Scientist: The surface in question is a mostly helical patch on a MobQ family relaxase from Lactococcus, mixing hydrophobic, polar and acidic side chains. The binder is a nanobody, and numbering runs sequentially along each chain.

The target is: MAIYHFEAKVISRGKGQSAIASASYRSGEKLYSERYNKFNFYGRSVAPKTFILKPSNAPDWTLDRQKLWNEVEKIEKSKNARLARDFILALPSELNEEELLLNYCQENFVNHGMVADIAIHRDHEENPHAHIMTTNRPFKENGEWGTRQWKVYFRDEQGNKIYDKKKKTYECSTQKTTDWDSKERLKQWRENWADIVIIEHHFL

The starting nanobody is: QLQLVESGGGLVQAGGSMRLSCAASGTISLNRVGWHRQAPGKQRELVAKIGFLLTKYDDSVKGRFTISRDNTKNTVYLQMNSLKVEDTAVYYCAAAPRRSPEFAYWGQGTQVTVSS

Modelled complex:
């Protein structure tokens, strides 16, 4: 059995978390929270090495950590909002782990429409880890925030929407825009990291 | 079961270049893939292999051959430059099952002939 660590958590406003505080903690960077009108800063004994990767259709401002997570706080209006997904990966110190990590993030998150805010922690030399905060909303091709879900209207044989007189609206179902919350996707992300570590270890 | 199909082989003059392609029937981004060759009367030998990022080459082809992959096309390539007559062989693409060190899926092979 391959030895690896992969953990995924949700950063949730309902649990008292914030995207800015979370990004500040992981990056070691001082960040201003527009929602709470305060700075966040968490000193670390070893400065993390950080990266932000974005899909091509995401606007360039998403590469600015403070701007990115303040804009996430703005678009996610619910008091219980799911603000980001946070991944914790143990890094295999005997490999080129930075390159491995960046390629993993590109293939598994960024190519699927997420912005990935990555921080490599080496506070404990024997146990290097990475935190990856990913955005929960896709971007439209024009660079605006996309939706989490959309309506699919039922249509008759002529292609017309079917009106429901009782509800005074057209019949529809709700479809998620992405599969990022699915158990199947989480299993795939976990297995992909394991496979990458195993494949590269076999080369050594 | 993953199926592999090689293409791009043929006749080339010594000193020339050729690119072989290995098209997979499914996702191979997380599989080890290797190019092997078998010359007449010789045993099959590994030429190059690729993991996720790491590559390794047989000493006889280092600096001349490059293995690469395009995961959007589920395809692995072997770029062969500065070809020599001794590179003449049937070239086979092989893949290991995920999490396995051993190649288990094999293509049918493509002939490469280098003329002097």

Colleague: All structures and effects discussed here are unverified predictions from a structural model. The starting nanobody, our current lead, has no reliable placement on the target.

Scientist: Does Gly51Leu + Arg98Gly + Pro101Leu in the nanobody improve binding?

Colleague: No, it is predicted to make binding worse. It adds bulk to CDR2 and takes a charge and a rigid proline from CDR3. Neither design docks convincingly, so contacts cannot explain the loss.

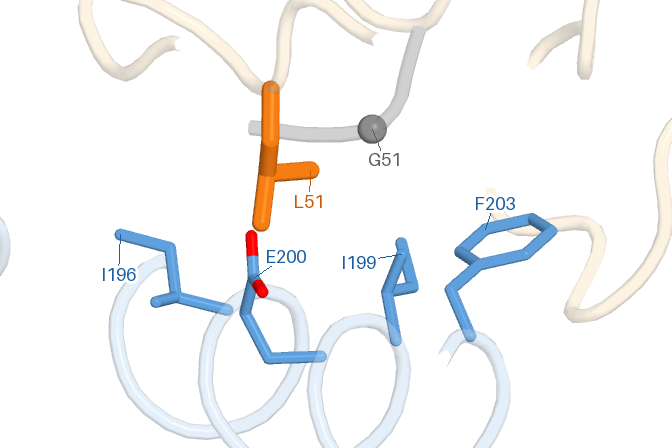
Gly51Leu is shown with the old residue gray, the new one orange, and target Ile196, Ile199, Glu200 and Phe203 blue. Throughout, dashed lines are the polar contacts of just the one model drawn; a bond that most other predictions lack is treated as absent in the text.

Scientist: Evaluate Asn31Asp + Gly51Leu + Ser100Arg: better binder, worse binder, or equivalent?

Colleague: A worse binder, as modelled. CDR1 gains a negative charge, CDR2 a leucine and CDR3 a positive charge. The placement stays uncertain, leaving the cause unclear.

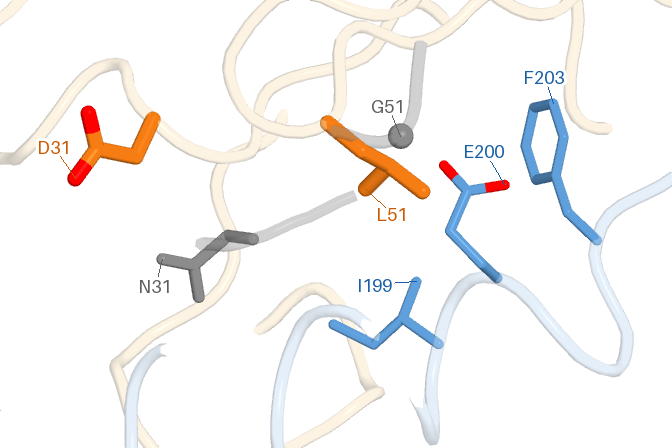
Gly51Leu and Asn31Asp are shown with target Ile199, Glu200 and Phe203.

Scientist: Tell me plainly whether Arg32Tyr + Phe52Tyr helps or harms binding.

Colleague: It helps in the prediction, and this mutant becomes the current lead. A defined pose appears, with Tyr32 in CDR1 resting against target Phe203. Tyr52 in CDR2 lies against target Leu100, Asn103 and Ile196, and hydrogen-bonds to Glu107 and, through backbone, Glu200. Phenylalanine lacks the hydroxyl for that Glu107 bond, though either swap could supply the gain.

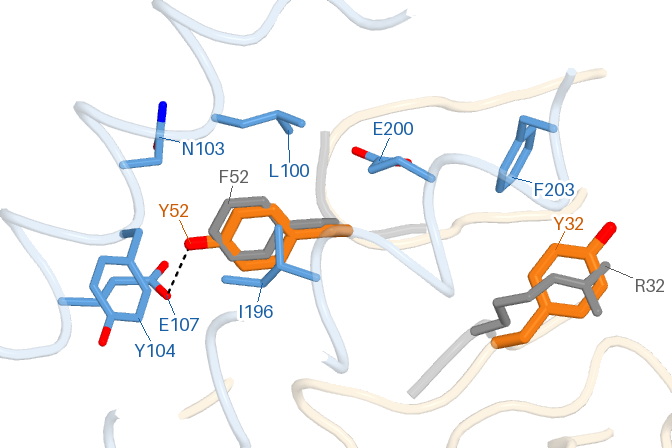
Phe52Tyr and Arg32Tyr are shown with target Leu100, Asn103, Glu107, Ile196 and Phe203.

Scientist: What's the likely effect of Gly51Leu + Leu53Ser + Arg99Gly?

Colleague: Likely a large loss in binding. In the current lead, Gly51 only grazes the target, Leu53 covers target Glu99, Leu100 and Asn103, and Arg99 in CDR3 forms a salt bridge with target Asp195. The mutant has no dependable pose. Losing that bridge may contribute, but the swaps come together.

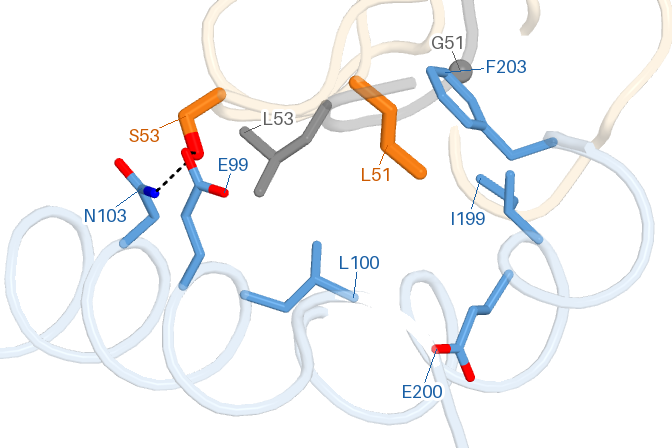
Leu53Ser and Gly51Leu are shown with target Glu99, Leu100, Asn103, Ile199 and Phe203.

Scientist: Does the Gly51Leu + Leu53Ser + Ala96Pro mutant lose affinity?

Colleague: No, its predicted affinity rises greatly, and it becomes the current lead. In a shifted pose, Leu51 reaches target Leu100, Ile199 and Phe203, plausibly filling hydrophobic space that glycine leaves empty. Ser53 trades leucine's packing for a hydrogen bond to target Asn103, while Pro96 in CDR3 just brushes target Ile199. Binder Leu30 loses contacts, but Asn31 now bonds to target Asn192, and Lys49 to the backbone of target Phe203. The previous mutant shares both CDR2 swaps, so keeping Arg99, adding Pro96, or both appears to make the difference.

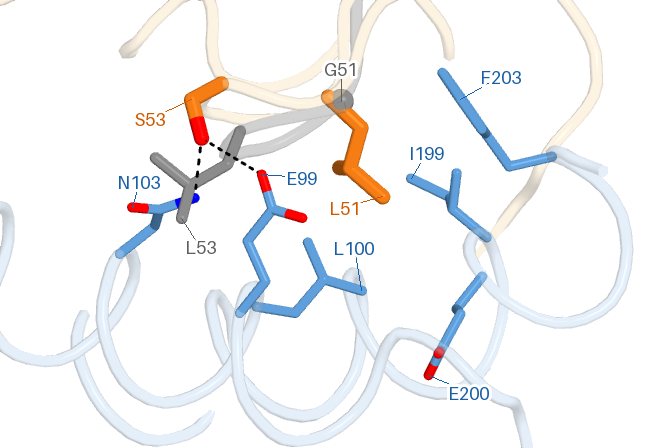
Leu53Ser and Gly51Leu are shown with target Leu100, Asn103, Ile199 and Phe203, the old binder laid onto the new pose.

Scientist: Does Tyr32Leu + Arg99Asn improve binding?

Colleague: No, computed binding is far worse, with no settled pose. In the current lead, Tyr32 covers target Ile199 and Phe203, while Arg99 pairs with target Glu191, hydrogen-bonds to Tyr4 and lies along Ala194 and Ile198. Short, neutral asparagine probably cannot do that job, and leucine lacks tyrosine's flat ring.

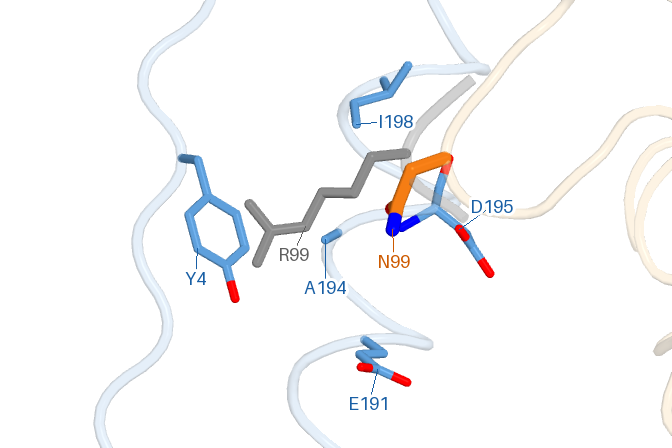
Arg99Asn is shown with target Tyr4, Glu191, Ala194, Asp195 and Ile198.

Scientist: Is Tyr32Arg + Leu51Gly + Tyr52Phe better, worse, or equivalent?

Colleague: Far worse, by prediction. Restoring these starting residues moves the pose. Arg32 still meets target Ile199 and Phe203 and adds a salt bridge to Glu200, but Gly51 hardly reaches the surface, and Phe52 lacks the hydrogen bond that Tyr52 now makes to target Asn108. The new charge pair apparently cannot compensate.

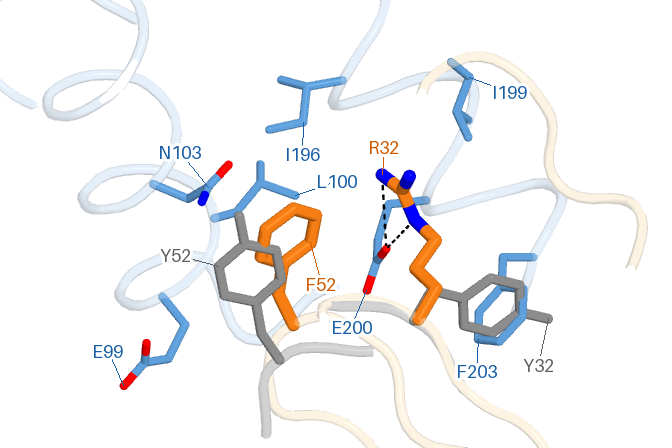
Tyr52Phe and Tyr32Arg are shown with target Leu100, Ile199, Glu200 and Phe203, the old binder laid onto the new pose.

Scientist: Plainly, does Tyr32Met + Pro101Met help or harm?

Colleague: It harms modelled binding badly, and the placement becomes unreliable. Flexible methionines replace the tyrosine ring against target Ile199 and Phe203 and the CDR3 proline against target His202. Those rigid shapes may help hold the fit.

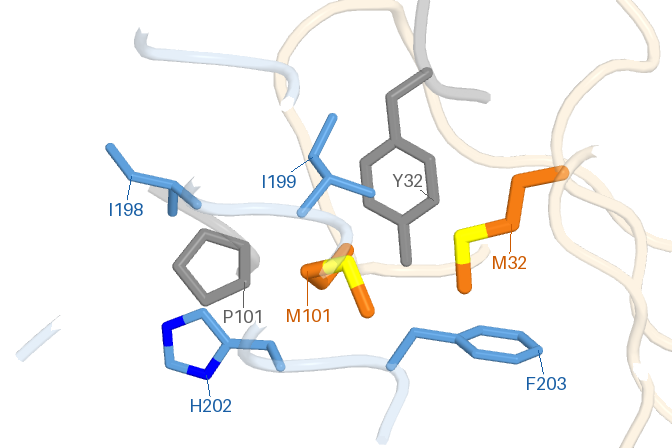
Pro101Met and Tyr32Met are shown with target Ile198, Ile199, His202 and Phe203.

Scientist: What's the likely effect of Asn31Arg + Tyr32Leu?

Colleague: Likely a steep loss in binding. Arg31 gives up the hydrogen bond to target Asn192 and finds no steady partner, while Leu32 keeps target Phe203 but loses Ile199. The pose shifts, pulling binder Tyr52 off target Tyr104 and Glu107, so these CDR1 swaps seem to unsettle CDR2 too.

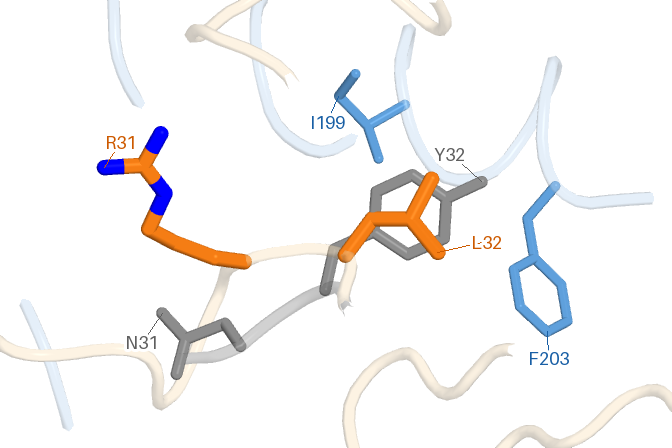
Tyr32Leu and Asn31Arg are shown with target Ile199 and Phe203, the old binder laid onto the new pose.

Scientist: Does the Leu51Ala + Tyr52Phe + Pro101Ile mutant lose affinity?

Colleague: Yes, much of the predicted affinity is lost. Ala51 reaches only target Phe203, and Phe52 leaves target Tyr104 and Glu107 and cannot bond to Asn108. Ile101 adds contact with target Ile198, which presumably fails to offset the trimmed CDR2 side chains.

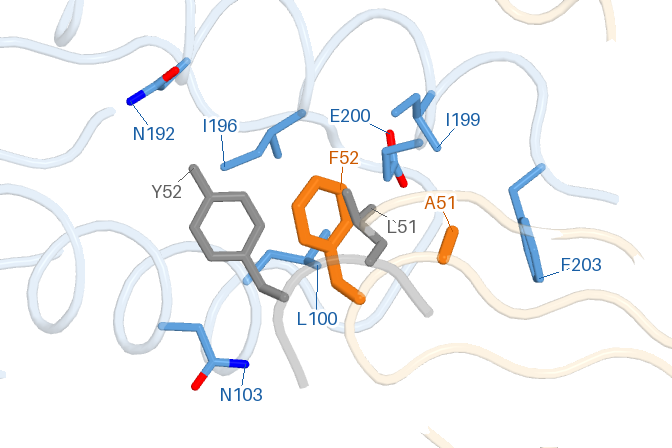
Tyr52Phe and Leu51Ala are shown with target Leu100, Ile196, Ile199 and Phe203.

Scientist: Does Tyr32Arg + Pro101Trp improve binding?

Colleague: No, binding is expected to be far worse, and no clear pose emerges. Arginine brings charge where tyrosine meets the hydrophobic target residues Ile199 and Phe203, and tryptophan may be too bulky for proline's place beside target His202.

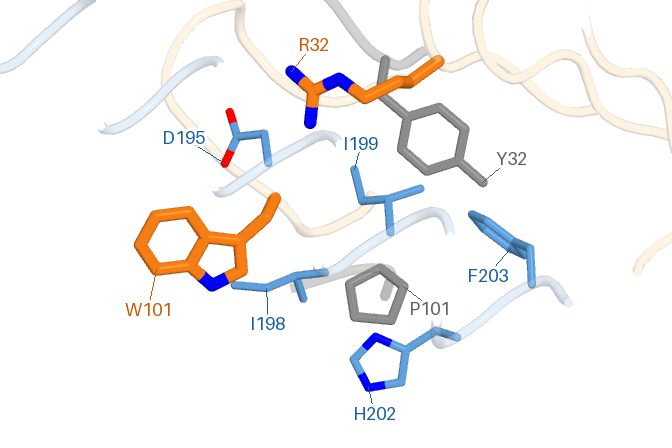
Tyr32Arg and Pro101Trp are shown with target Ile198, Ile199, His202 and Phe203.

Scientist: Evaluate Asn31Glu + Arg98Tyr: better, worse, or equivalent?

Colleague: A far worse binder in the model. Arg98 in CDR3 lies against target Glu191, hydrogen-bonds to Asn192 and forms a salt bridge with Asp195. In the shifted pose, Tyr98 merely skims the target, and Glu31 loses asparagine's bond to target Asn192. A more negative binder probably suits this acidic stretch poorly.

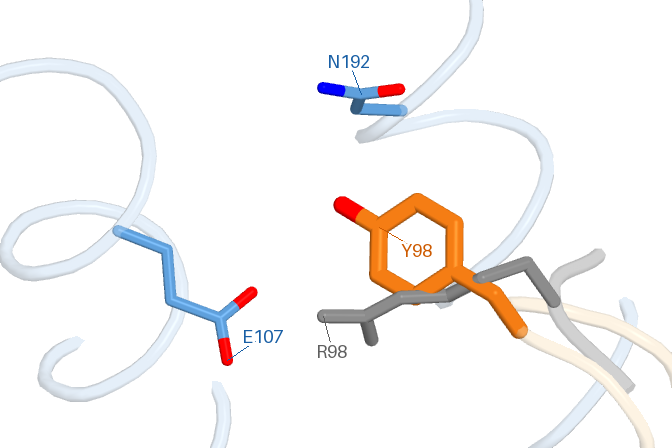
Arg98Tyr is shown with target Glu107 and Asn192, the old binder laid onto the new pose.

Scientist: Tell me whether Ser53Ile + Pro101Leu helps or harms.

Colleague: It harms predicted binding greatly. Ile53 touches target Glu99 and Asn103 but cannot make serine's hydrogen bond. Leu101 keeps target His202 and adds Ile199, yet binder Leu51 loses target Leu100, and Arg99 its bond to target Tyr4. The added bulk may disturb the fit elsewhere.

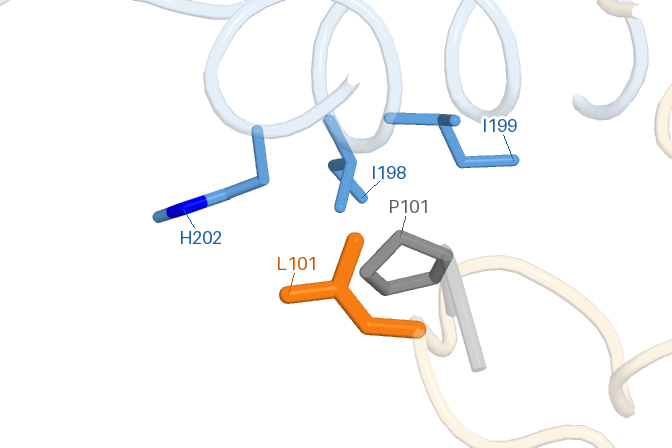
Pro101Leu is shown with target Ile198, Ile199 and His202.

Scientist: What's the likely effect of Arg98Lys + Pro101Ile?

Colleague: Likely a loss in binding. Lys98 pairs with target Glu191 but drops arginine's bonds to Asn192 and Asp195, suggesting that charge alone cannot replace the forked guanidinium group. Ile101 adds target Ile199 to proline's His202 contact and could share the blame. Binder Asn31 and Arg99 also lose hydrogen bonds.

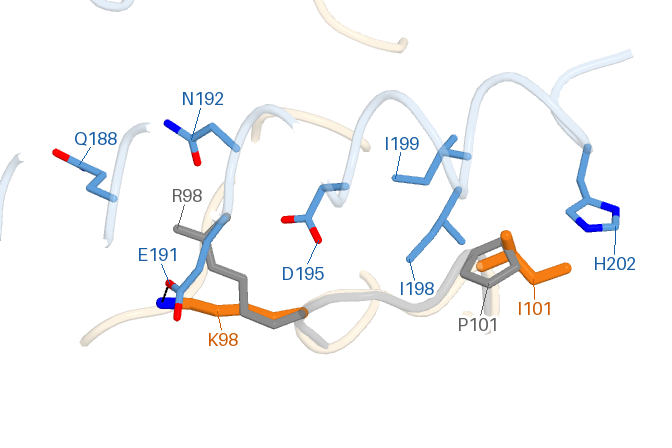
Arg98Lys and Pro101Ile are shown with target Glu191, Asn192, Asp195, Ile199 and His202.

Scientist: Does the Lys49Arg + Leu51Glu + Arg98Leu mutant lose affinity?

Colleague: Yes, computed affinity falls sharply, with no trustworthy pose. Glu51 would put a charge among target Leu100, Ile199 and Phe203, and Leu98 cannot pair with target Asp195. Both are plausible costs. Whether Arg49 could keep lysine's hold on target Phe203 is unclear.

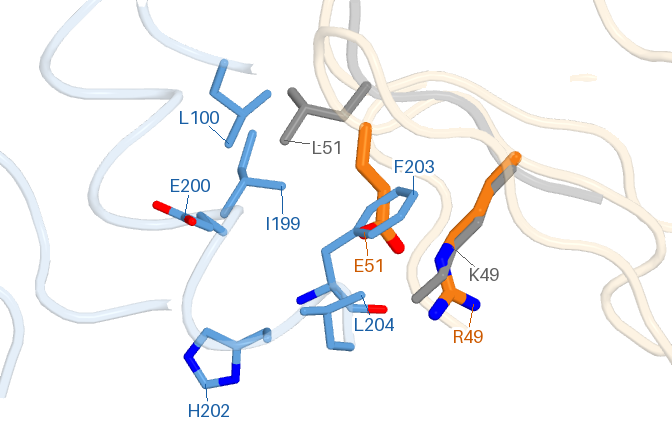
Leu51Glu and Lys49Arg are shown with target Leu100, Ile199, Glu200 and Phe203, the mutant laid onto the current lead's pose.

Scientist: Which design comes out best overall?

Colleague: The one carrying Arg32Tyr + Gly51Leu + Phe52Tyr + Leu53Ser + Ala96Pro. It is predicted to bind far better than the start, with moderate confidence in its interface.

Its sequence is: QLQLVESGGGLVQAGGSMRLSCAASGTISLNYVGWHRQAPGKQRELVAKILYSLTKYDDSVKGRFTISRDNTKNTVYLQMNSLKVEDTAVYYCAAPPRRSPEFAYWGQGTQVTVSS

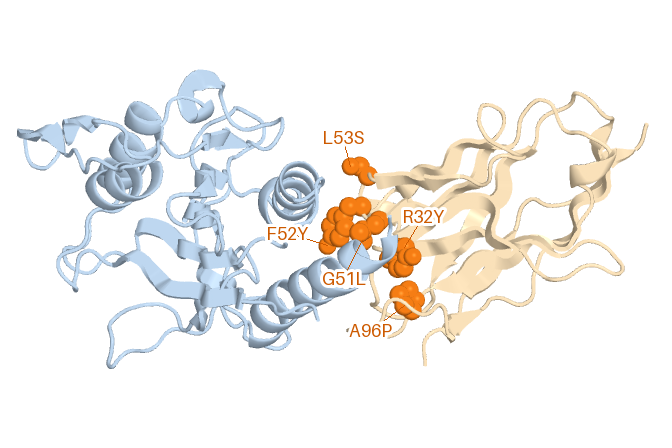
The final complex has the target pale blue, the binder pale orange, and the side chains that differ from the start as orange spheres.

Scientist: What does this target want from a binder?

Colleague: The predictions favor covering target Leu100, Ile199 and Phe203 with an aromatic Tyr32 and a hydrophobic Leu51, supported by binder Leu54 and Lys49. Around that patch, they favor hydrogen bonds from binder Asn31, Tyr52 and a small Ser53 to the target's asparagines. In CDR3, they favor Arg98 and Arg99 against the acidic target residues Glu191 and Asp195, with Pro96 retained and a compact Pro101 beside target His202.

Since the swaps come in groups, each preference is an inference. On that basis, avoid shrinking or charging binder position 51, removing the ring at 32 or the hydroxyl at 52, replacing either of those arginines, and adding bulk at 31, 53 or 101.